The target is a TIGR03643 family protein from Pseudomonadota.

Target sequence: MAKPVPRLSADEIERIIATAWDDQPPFDRVLRLHGLNPGQVVQLLKRELTPNAYKVWTARTRGKPGR

Starting nanobody, numbered sequentially along the chain: EVQLVESGGGLVQTGDSLRLSCAASGSVSSDNTMAWFRQAPGKQRELVARVLKMGIELYADFAKVRFTISRDTAKQTVYLQMSSLRPEDTAVYYCAVKISGQYYWGQGTQVTVSS

Structure prediction before any mutation:
Amino acid sequence: MAKPVPRLSADEIERIIATAWDDQPPFDRVLRLHGLNPGQVVQLLKRELTPNAYKVWTARTRGKPGR
Amino acid sequence: EVQLVESGGGLVQTGDSLRLSCAASGSVSSDNTMAWFRQAPGKQRELVARVLKMGIELYADFAKVRFTISRDTAKQTVYLQMSSLRPEDTAVYYCAVKISGQYYWGQGTQVTVSS
């Protein structure tokens, strides 16, 4: 079932980003605490973050290159 | 006991740039979100930009191209660099800090952009 990202307040967006930034394992706490699946998190962060911040988050979430 | 000291507002011409500053003191740490809001006459106060802990910057859609928020964590000071200003940017700009889920506000600084 496809679920669009709900309309979120600025405070909710801030909390979701803070959770997703250090989520271990990736996408675990965002689902449990905020009810968002990985696709919704990616959509939200791509929309809300600057391009540079999104790049940093992607790198953190997928681990380090060179293995 | 939070104090926010704003500066940099004023009267400018269309197309000008302006840099607002806000120094925070009291019970503020680098972990607190700092933000700029604005309120034009007859309109609701609206978010312009935020800087979260770790330096994450978030912008309202209208601000993404022309405005830049930055933070000097050593001084607990936040800046709003505004460029290509337009008359519709005329508003009182408020500095804010979020502590325990609540915003604390400065008194605001007037920005007026003449055509």

All structures and effects described here were computed by prediction, and none was measured.

## Variant 1: position 59

For the binder carrying Tyr59Ser, predicted association with the target was on par with that of the starting design, which remained the incumbent. Tyr59, in the binder's CDR2, had only grazed target Thr50. Ser59 made a backbone-to-backbone hydrogen bond with target Glu48, while nearby binder Glu57 settled against Thr50 and hydrogen-bonded to it, including through the backbone. These new contacts brought no clear advantage, a reminder that extra hydrogen bonds need not improve a design.

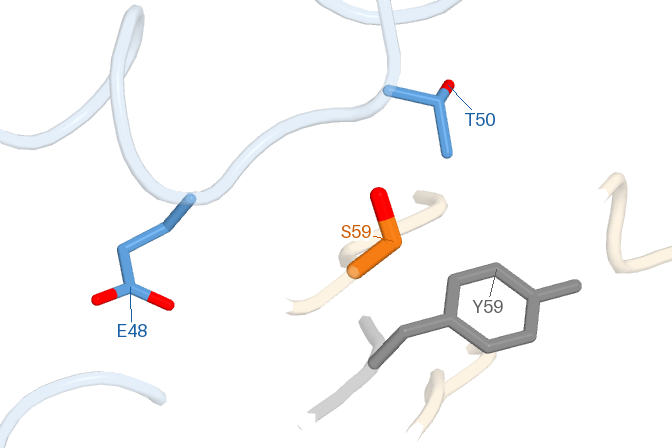
Tyr59Ser beside target Glu48 and Thr50, with the old side chain in gray, the new one in orange and target residues in blue. Throughout, dashed lines are the polar contacts of just the one model drawn; a bond that most other predictions lack is treated as absent in the text.

## Variant 2: position 33

Thr33Lys was predicted to impair binding, and was not kept. Thr33, in CDR1, had rested against target Glu14 and hydrogen-bonded to it. Lysine might seem a natural partner for glutamate, but the variant could not be placed reliably on the target. Binder Arg50 and Lys98 already formed salt bridges with Glu14, so another positive charge may have crowded the site while sacrificing the threonine's bond.

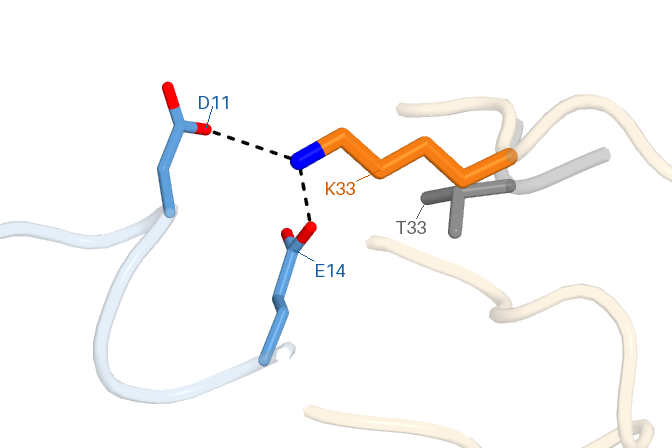
Thr33Lys with target Asp11 and Glu14.

## Variant 3: position 54

For the Met54Gly variant, expected binding was weaker than the incumbent's, and methionine stayed. This CDR2 residue had only brushed target Trp21, yet with glycine the binder's position became uncertain. So light a contact hardly explains the loss. Glycine allows more backbone conformations than other residues and may have loosened the loop.

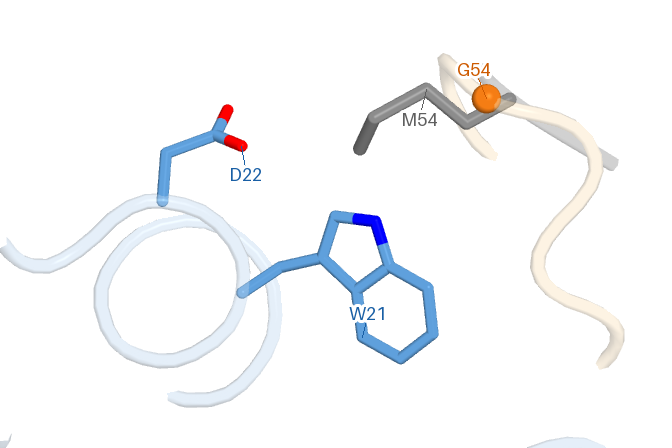
Met54Gly with target Trp21 and Asp22.

## Variant 4: position 98

Checked in silico, Lys98Gly looked like a severe downgrade and was dropped. From CDR3, Lys98 had formed salt bridges with Asp11 and Glu14, acidic residues about one turn apart on a target helix. Glycine offers neither charge nor reach, and no dependable complex emerged. The lysine was probably an important electrostatic anchor.

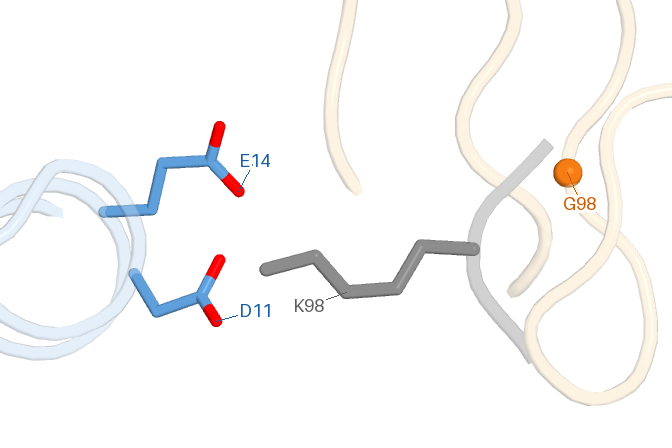
Lys98Gly with target Asp11 and Glu14.

## Variant 5: positions 33, 58 and 103

Thr33Ser/Leu58Phe/Tyr103Met weakened predicted binding, leaving the incumbent in place. Binder Thr33 had bonded to target Glu14, Leu58 in CDR2 had nestled against target Ile17 and Glu48, and Tyr103 in CDR3 had skimmed target Asp11 and Glu14. Serine keeps the hydroxyl but loses a methyl, phenylalanine adds a rigid ring, and methionine removes one. The variant's contacts could not be established, and the blame could not be assigned to any one substitution.

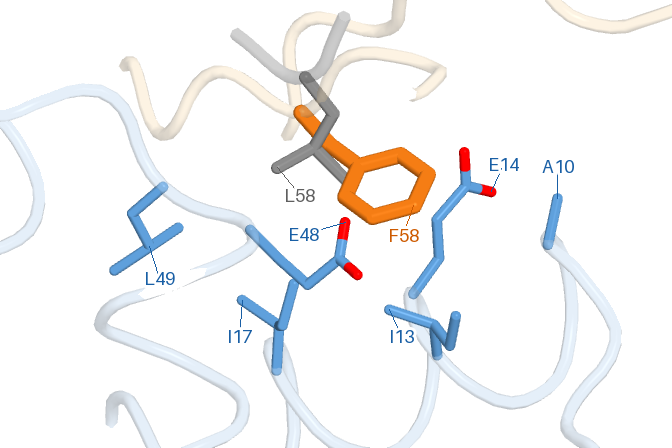
Leu58Phe with target Ala10, Ile13, Glu14, Ile17, Glu48 and Leu49.

## Variant 6: position 33

With Thr33Arg, modelled association was disfavored relative to the incumbent, so threonine was retained. Arginine replaced the short side chain bonded to target Glu14 with a long, charged one, and the binding arrangement became unclear. Together with the lysine result, this suggested that an acidic neighbor was not enough to make position 33 suitable for a positive charge.

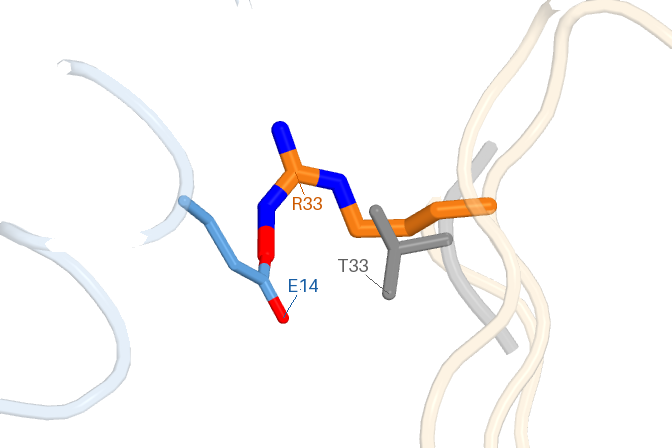
Thr33Arg with target Glu14.

## Variant 7: position 52

Leu52Ile was predicted to improve binding, and this variant became the incumbent. Both the old and new CDR2 side chains lay against target Glu14, so a change of partner did not explain the gain. Isoleucine has the same size as leucine but branches closer to the backbone. That shape may have fitted the nonpolar stem of the glutamate better, or steadied the binder's strand.

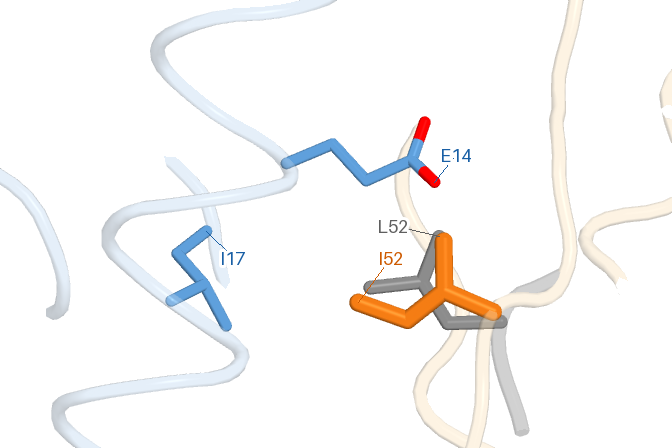
Leu52Ile with target Glu14 and Ile17.

## Variant 8: position 56

For Ile56Thr, binding was expected to be much weaker than the incumbent's, and the substitution was discarded. Ile56, in CDR2, had covered target Ile17 and Trp21, a hydrophobic patch on the helix. Threonine is branched in the same way but is smaller and polar, and the variant had no convincing placement. It probably covered less of the patch and put a hydroxyl in nonpolar surroundings.

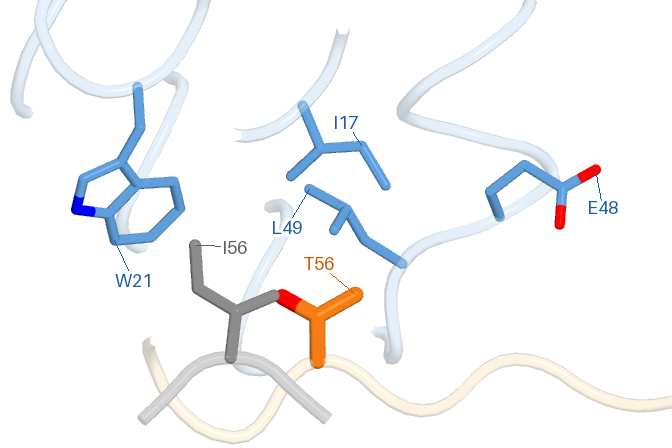
Ile56Thr with target Ile17, Trp21, Glu48 and Leu49.

## Variant 9: position 58

Leu58Tyr looked like a major downgrade in silico and was not adopted. Binder Leu58 had sat against target Ile17 and Glu48, which lie on separate helices. With tyrosine, the complex could not be modelled with confidence. The space may have been too tight for an aromatic ring, which would also fit the earlier variant containing Phe58, although that one carried other changes.

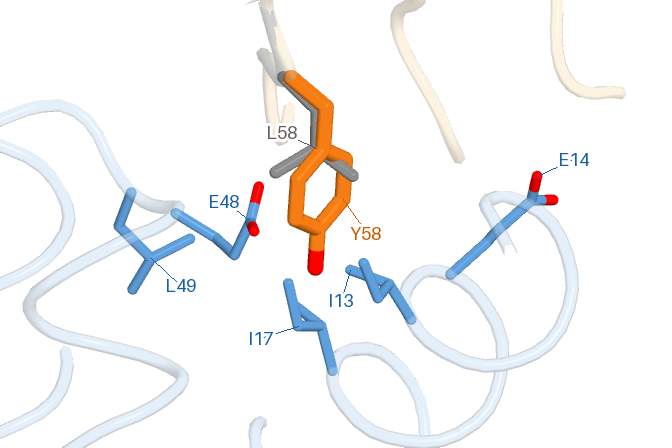
Leu58Tyr, overlaid on the earlier design's pose, with target Ile13, Glu14, Ile17, Glu48 and Leu49.

## Variant 10: positions 52, 53 and 103

Ile52Asn/Lys53Gly/Tyr103Leu greatly weakened computed binding, and the incumbent stood. In CDR2, Ile52 had leaned on target Glu14 and Lys53 on target Ala18, while binder Tyr103 lightly touched target Asp11 and Glu14. The variant's position on the target was unresolved. Making one packing residue polar and removing its neighbor's side chain could have undermined contact along the helix, but the individual effects, including that of Leu103, were inseparable.

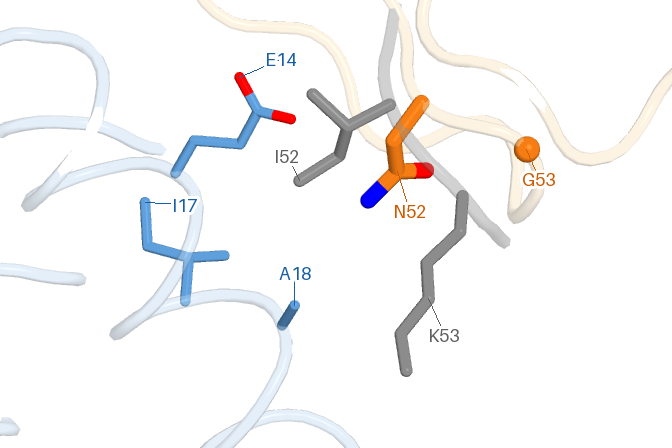
Ile52Asn/Lys53Gly, overlaid on the earlier design's pose, with target Glu14, Ile17 and Ala18.

## Variant 11: position 54

For the binder carrying Met54Asn, predicted association was favored over the incumbent's, and it took over with Ile52 and Asn54 together. Binder Met54 had by now come to rest against target Trp21, and asparagine kept that contact, so the contacts alone did not account for the improvement. A compact polar side chain may suit a spot near acidic target Asp22. Asparagine is also comfortable in turns while being less flexible than the glycine tried earlier.

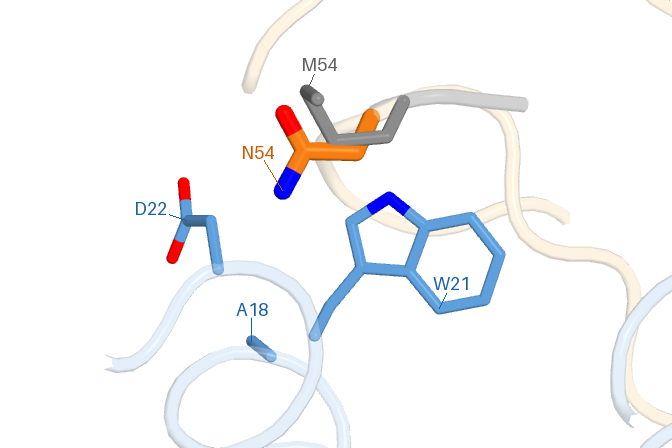
Met54Asn with target Ala18, Trp21 and Asp22.

## Variant 12: positions 28, 33 and 59

Val28Ile/Thr33Met/Tyr59Ser was predicted to improve binding, and all three substitutions passed into the new incumbent. Position 28, in CDR1, had no persistent target contact before or after. Binder Met33 still lay against target Glu14 but lacked threonine's hydrogen bond. Ser59 exchanged tyrosine's packing against target Thr50 for a backbone hydrogen bond with target Glu48, and binder Glu57 again gained packing and hydrogen bonds with Thr50. Meanwhile, binder Arg50 lost its salt bridge to Glu14, and binder Asn54 lost its packing against target Trp21.

No single substitution could be credited, especially as Tyr59Ser alone had been neutral in the starting design. The result did show that Thr33's hydrogen bond was dispensable here and that a long, uncharged side chain could be accommodated.

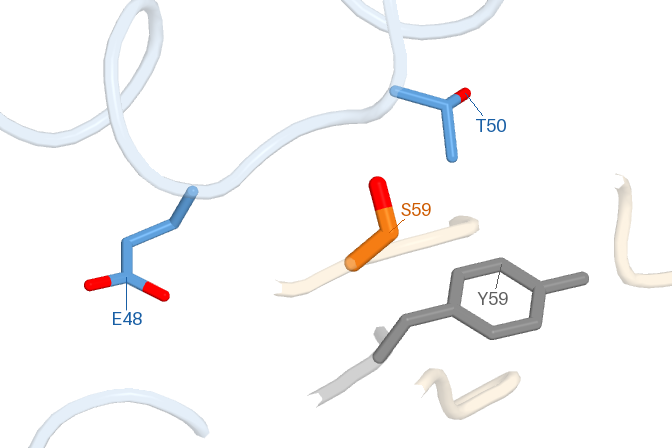
Tyr59Ser with target Glu48 and Thr50.

## Variant 13: position 56

For Ile56Thr in this new background, expected binding was far weaker than the incumbent's, so isoleucine stayed. Binder Ile56 now rested on target Trp21 without its former contact to Ile17, but threonine again left the complex ill defined. The repeated result strengthened the inference that this position needed a nonpolar surface facing the tryptophan.

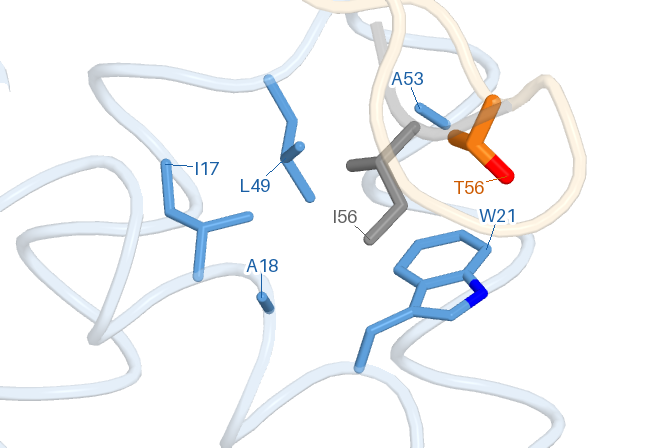
Ile56Thr with target Ile17, Ala18, Trp21, Leu49 and Ala53.

## Variant 14: positions 33, 52 and 59

Evaluated in silico, Met33Ile/Ile52Leu/Ser59Tyr appeared to be a large step down and was set aside. Binder Met33 had contacted target Glu14, Ile52 had spanned target Glu14 and Ile17, and Ser59 had made its backbone bond to target Glu48. No trustworthy arrangement was found for the variant. Restoring Leu52 reversed an earlier gain and plausibly contributed, but branching at position 33 and the return of the bulky tyrosine could also have mattered.

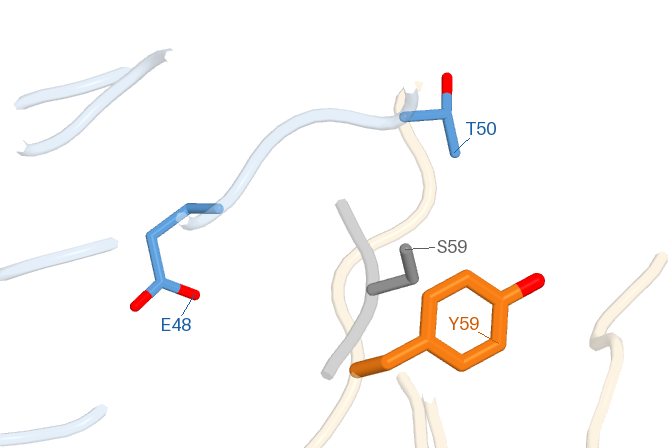
Ser59Tyr with target Glu48 and Thr50.

## Variant 15: positions 58, 59 and 98

Leu58Asp/Ser59Asn/Lys98Pro sharply weakened predicted binding and was not carried forward. Binder Leu58 had fitted against target Ile17, Glu48 and Leu49, Ser59 had bonded to the Glu48 backbone, and Lys98 had paired with target Asp11 and Glu14. The variant's own contacts were indeterminate. Aspartate would bring negative charge to a largely hydrophobic site beside a glutamate, and proline cannot form salt bridges. Either could explain the loss, and the effect of Asn59 was unknown.

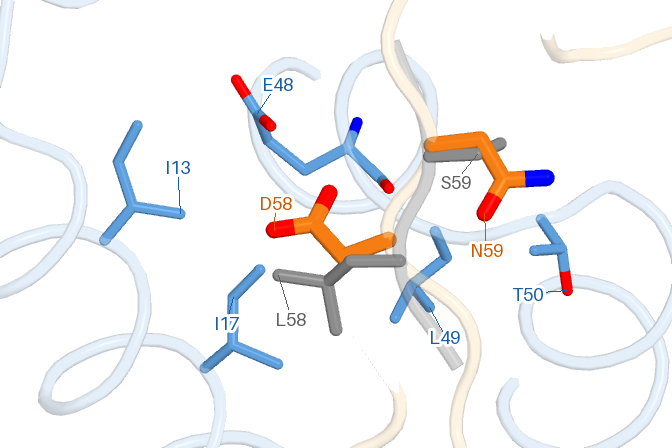
Leu58Asp/Ser59Asn, overlaid on the earlier design's pose, with target Ile13, Ile17, Glu48, Leu49 and Thr50.

## Variant 16: position 56

With Ile56Phe, computed association was strongly disfavored relative to the incumbent, which was retained. Phenylalanine might have been expected to stack on target Trp21, where binder Ile56 had rested, but the variant could not be positioned with any certainty. Since both a smaller polar residue and a larger nonpolar one fared badly, this site probably selected for shape as well as hydrophobicity.

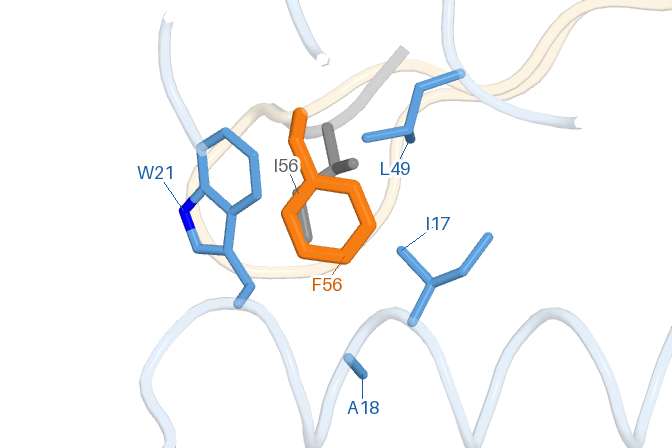
Ile56Phe with target Ile17, Ala18, Trp21 and Leu49.

## The resulting design

The best design was variant 12, carrying Val28Ile/Thr33Met/Leu52Ile/Met54Asn/Tyr59Ser relative to the start. It was predicted to bind far better than the starting nanobody, although its modelled interface was only moderately certain.

Final sequence: EVQLVESGGGLVQTGDSLRLSCAASGSISSDNMMAWFRQAPGKQRELVARVIKNGIELSADFAKVRFTISRDTAKQTVYLQMSSLRPEDTAVYYCAVKISGQYYWGQGTQVTVSS

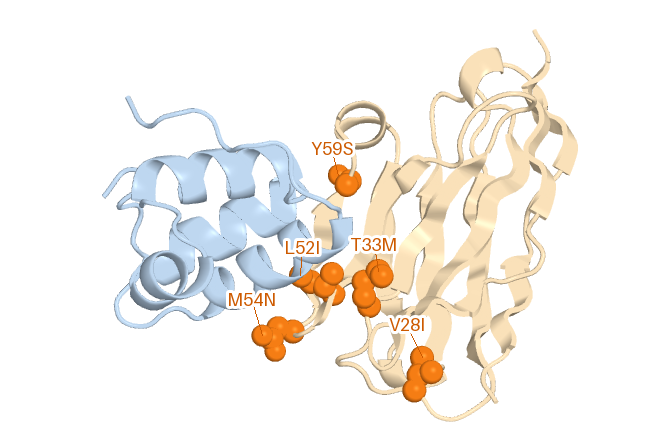
The whole final complex, with the target in pale blue, the binder in pale orange and side chains that differ from the start as orange spheres.

## What the target wants

The predictions favored a positive charge at binder position 98, where lysine bridged target Asp11 and Glu14. Around it, binder Tyr103 hydrogen-bonded to Asp11, and Arg50 to the backbone of target Ala10. Position 33 accepted uncharged threonine or, alongside other changes, methionine.

CDR2 carried most of the interface, and there the predictions favored medium-sized aliphatic side chains: Ile52 against target Glu14 and Ile17, Ile56 against Trp21, and Leu58 against Ile17, Glu48 and Leu49. Position 54 did best with asparagine, which in the final model hydrogen-bonded to target Asp22. Binder Glu57, Ser59 and framework Lys64 held the target stretch from Arg47 to Pro51, largely through hydrogen bonds to its backbone, though the benefit of these contacts was not isolated.

The predictions argued against lysine or arginine at binder position 33, glycine at 54 or 98, threonine or phenylalanine at 56, and tyrosine at 58. Overall, they favored keeping the lysine anchor and a close aliphatic fit over adding charge or aromatic bulk.